Q: A tryptophan sits on the face of this target, with other aromatic rings nearby. What protein is it, and what is set against it?

A: It is a TPR domain protein from Kyanoviridae, possibly just one domain of it, paired with a 67-residue minibinder whose two helices are joined by a loop. Every structure and outcome here is a prediction, with no binding measurements behind it.

Q: These are the sequences, then.

Target: MSDYFYHYRLNDIQKFKSDVDNAVNDCGLDCLNPHMFDISTSLQGRQYHLMEERTLPYLKGIIDQVKEMIVDAVDAKNLKLASAWTVYGEEGTYHTMHQHNTNNDICSVIYLDVEEEIFPAKNGSFYYFLDGVKLFPPGVGDVLIFPATLWHGAYPQKTKMRHVLNLDFTHETNF

Starting binder: MSRREKIKKELEKEENYLKLAKKLSEILLKELREDPDSDLDTIETVESGAIETSEKLKEEIEEIKAQ

Backbone model:
Amino acid sequence: MSDYFYHYRLNDIQKFKSDVDNAVNDCGLDCLNPHMFDISTSLQGRQYHLMEERTLPYLKGIIDQVKEMIVDAVDAKNLKLASAWTVYGEEGTYHTMHQHNTNNDICSVIYLDVEEEIFPAKNGSFYYFLDGVKLFPPGVGDVLIFPATLWHGAYPQKTKMRHVLNLDFTHETNF
Amino acid sequence: MSRREKIKKELEKEENYLKLAKKLSEILLKELREDPDSDLDTIETVESGAIETSEKLKEEIEEIKAQ
Repeated sequence: MSDYFYHYRLNDIQKFKSDVDNAVNDCGLDCLNPHMFDISTSLQGRQYHLMEERTLPYLKGIIDQVKEMIVDAVDAKNLKLASAWTVYGEEGTYHTMHQHNTNNDICSVIYLDVEEEIFPAKNGSFYYFLDGVKLFPPGVGDVLIFPATLWHGAYPQKTKMRHVLNLDFTHETNF
Repeated sequence: MSRREKIKKELEKEENYLKLAKKLSEILLKELREDPDSDLDTIETVESGAIETSEKLKEEIEEIKAQ
């Protein structure tokens, strides 16, 4: 699958943010990532894994909508959620350049809460490598869809909050 | 696959990842430094993060070699 980058908008973002916040409150420290264990090694914010029986039901609505966006973007079939985690980023949080660790998966980043940044200061913006370096300054409700092999990261944020949900999916090709 | 061959593949994967991450970090930093709108704090943080990532990956590679 070749590289791509698609952008969609979610409505009712306050409901979905509340759903994610409630999932985190339900699992508490049991879902908190105690260490930075992926290749993105710098200040990543508070990260919670939500791929469990007690947390997944909170995410049903947003998962269903993101699946519809992915099918529209790349005509993927048999999408299955493989990973779900949320990150609460504070001032100074950044993500170093990385790929996700699974070939052929489809990744999404959903911006649940973000203070708008003054462009072009690159404060907390998503960057990716697709025919050169590209920049995406996020707003509340933005959904980014890209392959797991896309190199990407986030510049250091100068704002007090960037709250994202990450949903990664396995899929079958168009048959 | 033997344990030795699994370790060799893991090592090759991590070394290739480190190499490409370094190359792309150099490209990113070059663009940041050439952009008049980039501030120094952002450039320094990105540079420091690239160094920390490289050092962590090197440690992981040494751990794989010690298996």

How do they meet?

A: The binder's first helix runs across the target's Trp151, Met97, Phe129 and Val133. Its loop forms salt bridges with target Lys122 and Lys158, and its second helix lies against target Tyr94, Tyr155 and Pro156. Each variant is compared with the reference, the best design so far, which is initially the starting binder.

Q: Binder Glu60, on the second helix, only grazes target Ile39. What does E60Q do?

A: It is predicted to be tolerated, with no gain, so the reference stands. Gln60 has no lasting contact, and binder Tyr17 and Lys56 lose touch with target Ile39 and Thr41, respectively. This edge of the interface seems to matter little.

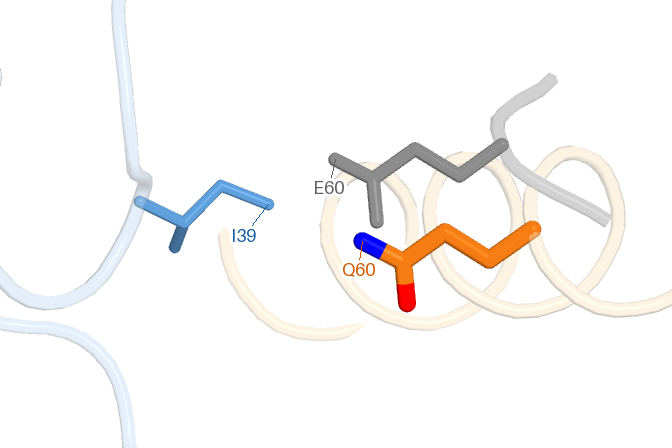
E60Q beside target Ile39, with the old side chain in gray, the new one in orange and the target in blue. Throughout, dashed lines are the polar contacts of just the one model drawn; the discussion ignores those that don't recur across predictions.

Q: On the same helix, Glu52 hydrogen-bonds to target Ser42. How does E52Y fare?

A: Predicted binding is about the same, and the mutation is not kept. Tyr52 hydrogen-bonds to target Asp38 and leans on Ile39, while binder Tyr17 and Lys56 again lose those edge contacts. The gains and losses may simply cancel.

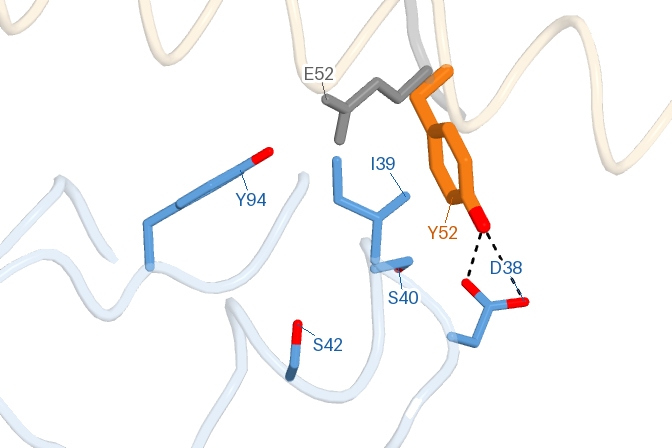
E52Y with target Asp38, Ile39, Ser40, Ser42 and Tyr94.

Q: Val46, also on the second helix, rests against target Tyr155. What about V46A?

A: This variant is expected to be a far weaker binder and is dropped. It has no reliably modelled position on the target, so its contacts cannot be read. Alanine probably leaves too little nonpolar surface to meet the ring.

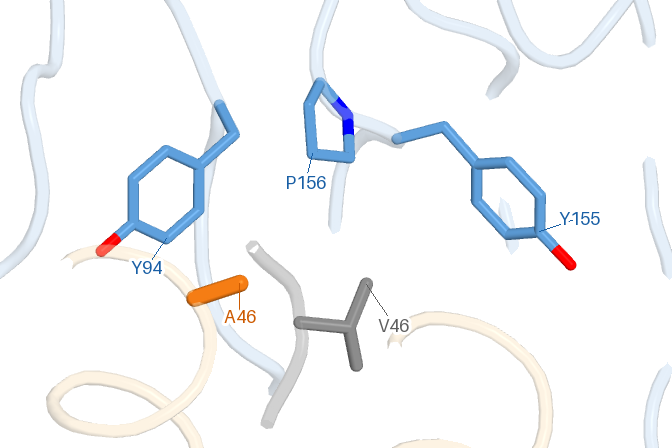
V46A with target Tyr94, Tyr155 and Pro156.

Q: Its neighbor Thr45 sits against target Tyr94 and Pro156. What happens with T45E?

A: The mutation is predicted to be severely damaging, and Thr45 stays. Here too, the placement of the binder becomes uncertain. A long, charged side chain is likely a poor fit against an aromatic ring and a proline, where it would have to shed water.

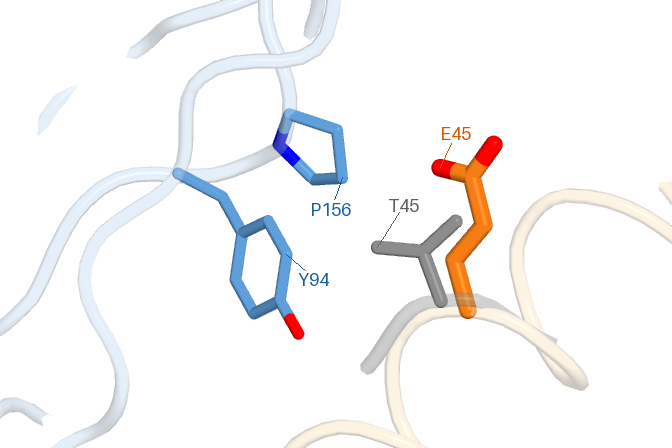
T45E, laid onto the earlier design's pose, with target Tyr94 and Pro156.

Q: E52D shortens the side chain that bonds to target Ser42 but keeps its charge. What follows?

A: The predictions show no real change, so Glu52 remains. Asp52 makes no persistent contact. Since both tyrosine and aspartate give up the Ser42 bond without a net cost, that bond looks dispensable.

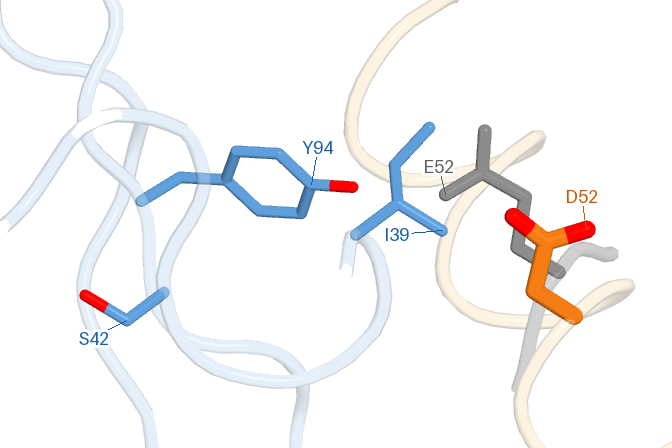
E52D with target Ile39, Ser42 and Tyr94.

Q: On the first helix, Leu20 lies against target Trp151. How does L20T turn out?

A: It is predicted to be advantageous, and this variant becomes the reference. Thr20 still touches Trp151, while binder Tyr17 loses its contact with target Ile39. A smaller side chain might let the helix settle more comfortably over the tryptophan, but the contacts do not explain the gain.

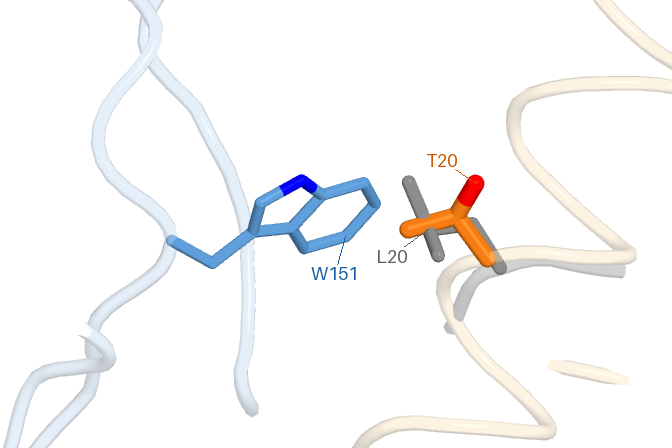
L20T beside target Trp151.

Q: Near the end of that helix, Leu32 touches target Lys122 and Tyr155. What is the effect of L32I?

A: A weaker binder is expected, so leucine stays. Ile32 keeps the same partners, and binder Thr42 gains target Pro156, but binder Leu28 loses target Val133. Isoleucine branches closer to the backbone, and that change of shape may disturb the neighboring packing.

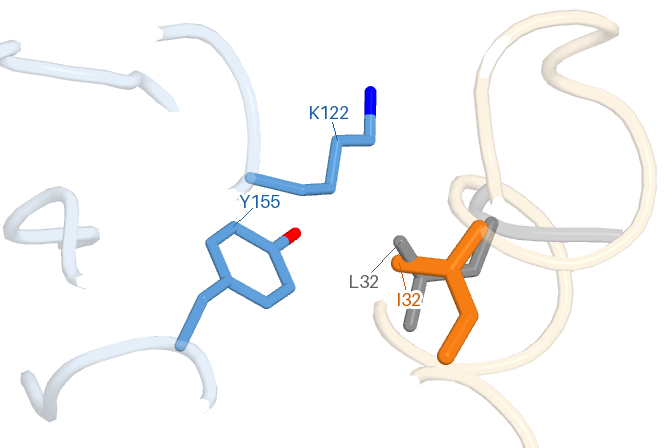
L32I with target Lys122 and Tyr155.

Q: Lys13, on the first helix, hydrogen-bonds to target Asn101 in the starting design but only brushes it in the reference. What does K13S do?

A: The mutation is predicted to be tolerated, though it brings no benefit and is not adopted. Ser13 has no stable partner on the target. So marginal a contact probably contributes little.

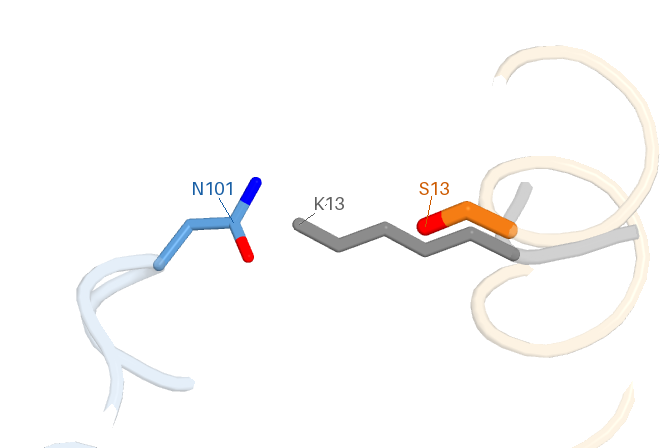
K13S near target Asn101.

Q: Midway along that helix, Leu24 nestles among target Met97, Phe129 and Trp151. And L24F?

A: Phenylalanine is predicted to be damaging here and is set aside. It touches the same residues, so the partners alone do not account for the loss. The larger, rigid ring may fit this hydrophobic patch less well than leucine does.

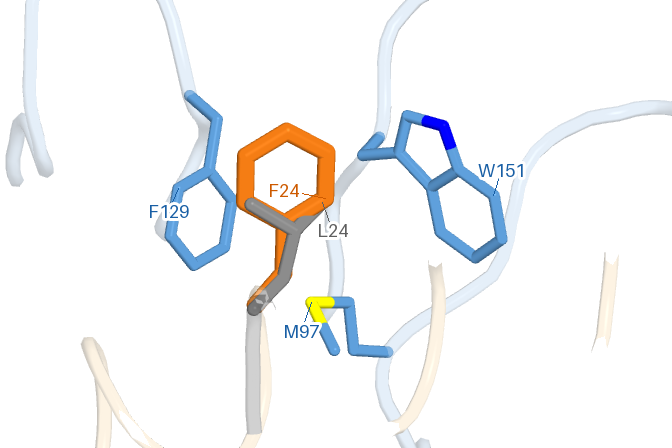
L24F with target Met97, Phe129 and Trp151.

Q: Asp37, in the binder's loop, has no regular contact with the target. What comes of D37S?

A: Binding is expected to stay much as it is, and the reference is unchanged. Ser37 meets target Pro120, but so small a side chain presumably buries too little surface to matter.

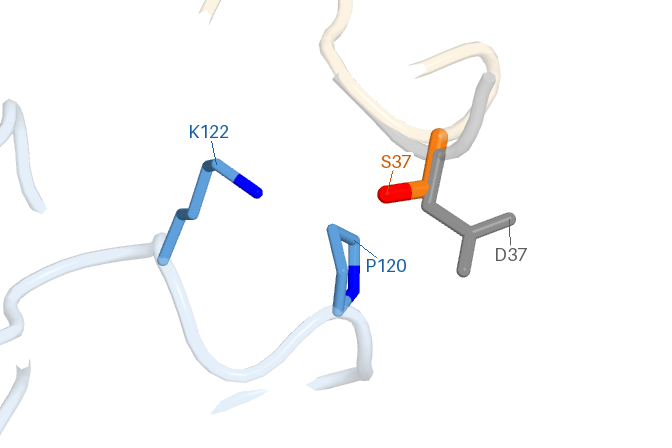
D37S with target Pro120 and Lys122.

Q: Leu28, on the first helix, contacts target Tyr127, Phe129, Val133 and Tyr155. How does L28I compare?

A: It is expected to be a weaker binder, and Leu28 is retained. Ile28 trades Val133 for target Met97 and keeps the aromatic partners. Binder Val46 moves from target Tyr155 to Pro156, which binder Thr42 also picks up. As at position 32, shape seems to matter even when size and hydrophobicity are conserved.

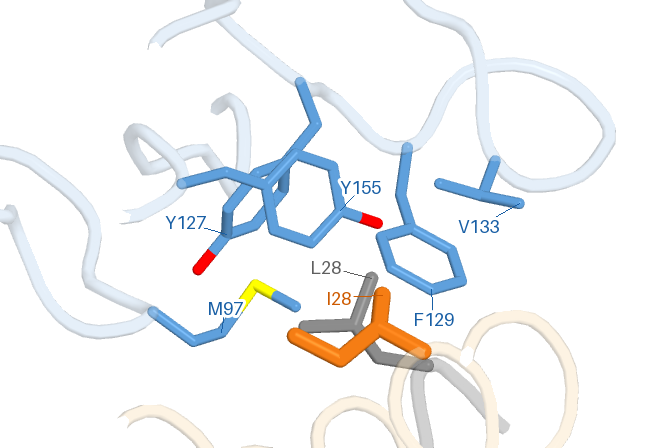
L28I with target Met97, Tyr127, Phe129, Val133 and Tyr155.

Q: Earlier on that helix, Tyr17 lies against target Gln99 and Trp151 and hydrogen-bonds to the Gln99 backbone. What about Y17H?

A: The predictions mark it as damaging, so tyrosine stays. His17 hydrogen-bonds to Gln99 but loses the backbone bond and the packing against both residues. A new bond from binder Glu52 to target Ser40 does not make up the difference. The smaller ring probably lacks the reach and surface of tyrosine.

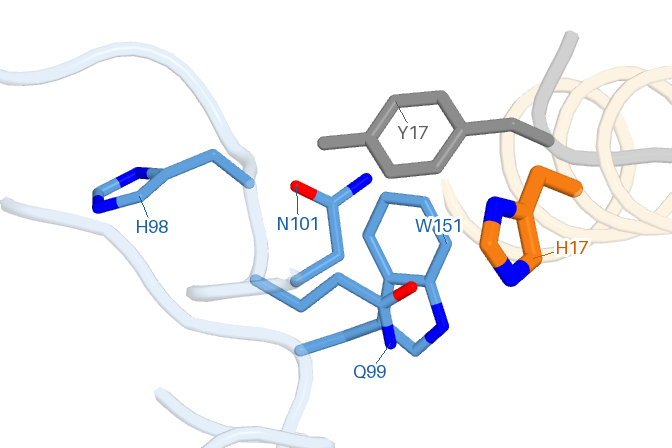
Y17H with target His98, Gln99, Asn101 and Trp151.

Q: D37L puts a hydrophobic side chain in place of the loop aspartate that has no regular partner. What is the result?

A: It is predicted to be tolerated, nothing more, and is not carried forward. Leu37 only skims target Pro120. With serine also neutral, the position appears too peripheral for its chemistry to count for much.

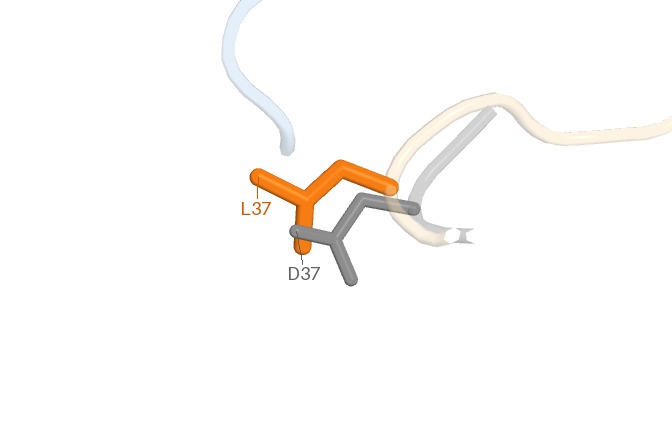
D37L, with no target residue close enough to be drawn.

Q: Lys23, on the first helix, makes no sustained contact with the target. Does K23E change anything?

A: No appreciable difference is predicted, and the reference stands. Glu23 likewise stays clear of the target, which is probably why even a reversed charge has so little effect.

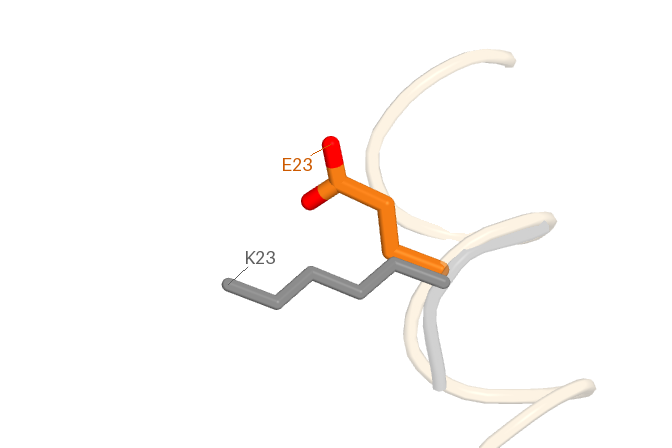
K23E, with no target residue near enough to show.

Q: Returning to Leu32 and its contacts with target Lys122 and Tyr155, how does L32F fare?

A: A much weaker binder is expected, and the variant is discarded. Phe32 keeps Tyr155 but loses Lys122. Binder Leu28 shifts from target Val133 and Tyr155 toward Met97, while binder Thr42 gains target Tyr155 and Pro156. Both replacements at position 32 take Leu28 off Val133, suggesting that leucine's shape helps seat this end of the helix.

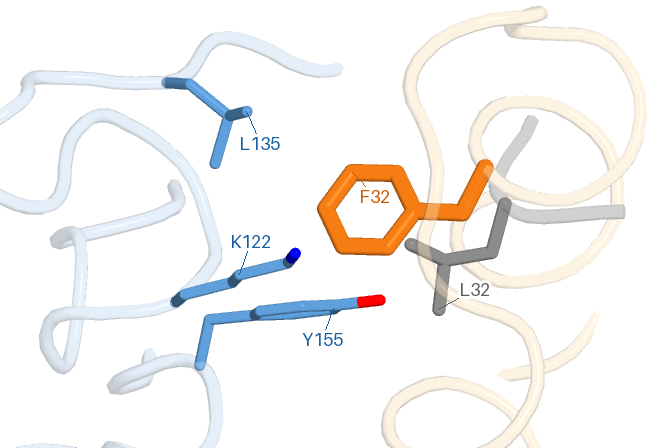
L32F with target Lys122, Leu135 and Tyr155.

Q: Ala21, on the first helix, touches target Trp151. What happens with A21R?

A: Arginine is predicted to be tolerated, with no net improvement, so alanine remains. Arg21 keeps the Trp151 contact and hydrogen-bonds to target Thr96 and the Met97 backbone, and binder Leu28 gains Met97. The cost of immobilizing a long, charged side chain and stripping away its water may offset the new bonds.

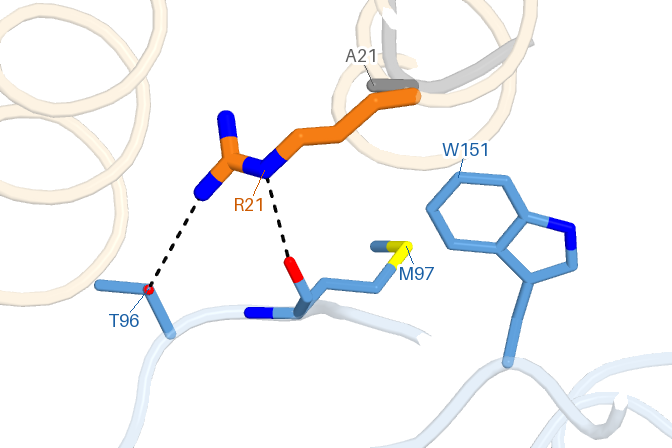
A21R with target Thr96, Met97 and Trp151.

Q: Glu15, on the same helix, has no settled contact with the target. What does E15Q do?

A: Its predicted effect is negligible, and it is not kept. Gln15 finds no partner either, so the charge here probably has little bearing on the interface.

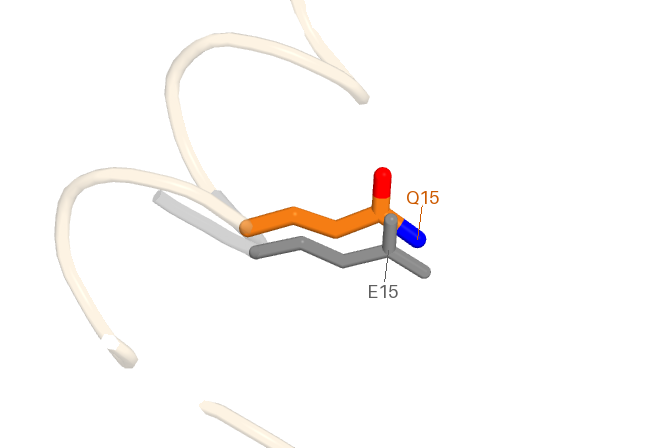
E15Q, with no target residue within drawing range.

Q: Back on the second helix, Val46 rests against target Tyr155. How does V46Y turn out?

A: This variant is expected to be a stronger binder and becomes the reference. Tyr46 fits against target Thr96, Tyr127, Tyr155 and Pro156, and hydrogen-bonds to Tyr127 and the Met97 backbone. Binder Thr42 gains target Tyr155 and Pro156, and the backbone of binder Ile43 bonds to Tyr155, although binder Leu28 loses that residue. Together with the alanine result, this suggests a pocket that valine only partly fills, with polar partners available for a hydroxyl group.

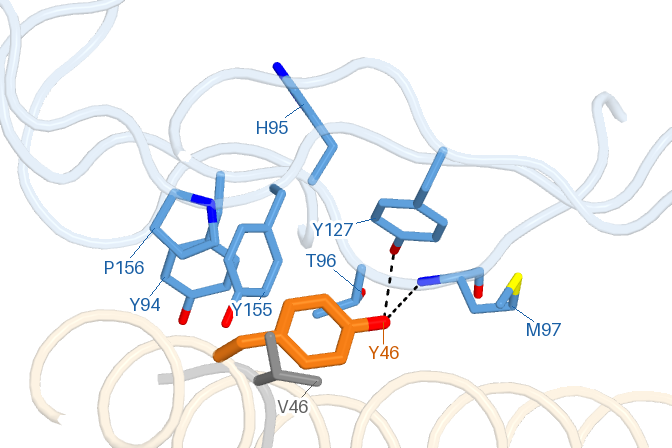
V46Y with target Tyr94, His95, Thr96, Met97, Tyr127, Tyr155 and Pro156.

Q: Which design is best overall?

A: The one carrying L20T and V46Y. It is expected to be a far stronger binder than the starting design, and its interface is modelled with confidence.

Final binder: MSRREKIKKELEKEENYLKTAKKLSEILLKELREDPDSDLDTIETYESGAIETSEKLKEEIEEIKAQ

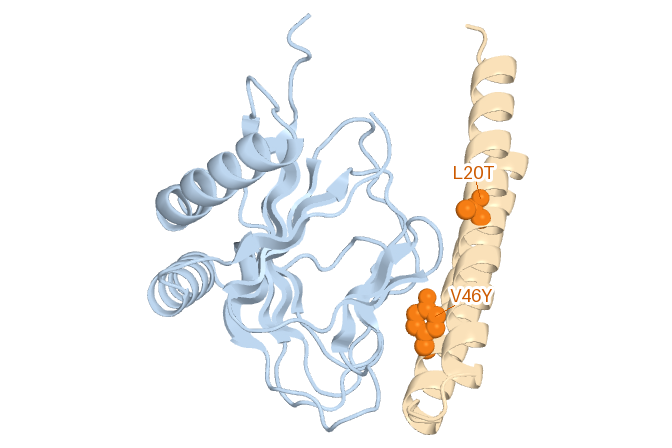
The whole final complex, with the target in pale blue, the binder in pale orange and the side chains that differ from the start as orange spheres.

Q: What does this target want from a binder?

A: On the binder's first helix, the predictions favor leucines at 24, 28 and 32, covering the target's hydrophobic surface from Trp151 and Phe129 across to Val133 and Tyr155. Beside Trp151, they prefer threonine to leucine at binder position 20, and tyrosine at 17, where it reaches the target's Gln99 backbone. On the second helix, they favor the compact, uncharged Thr45 against target Tyr94 and Pro156, and Tyr46, whose ring and hydroxyl suit the pocket by target Tyr127 and Tyr155.

The loop's Asp35 and Asp39 keep their salt bridges to target Lys122 and Lys158, though no variant tests their worth. Binder positions 13, 15, 21, 23, 37, 52 and 60 accept the replacements tried without predicted gain. The changes to avoid, by these predictions, are histidine at 17, phenylalanine at 24, isoleucine at 28 or 32 and, above all, phenylalanine at 32, glutamate at 45 and alanine at 46.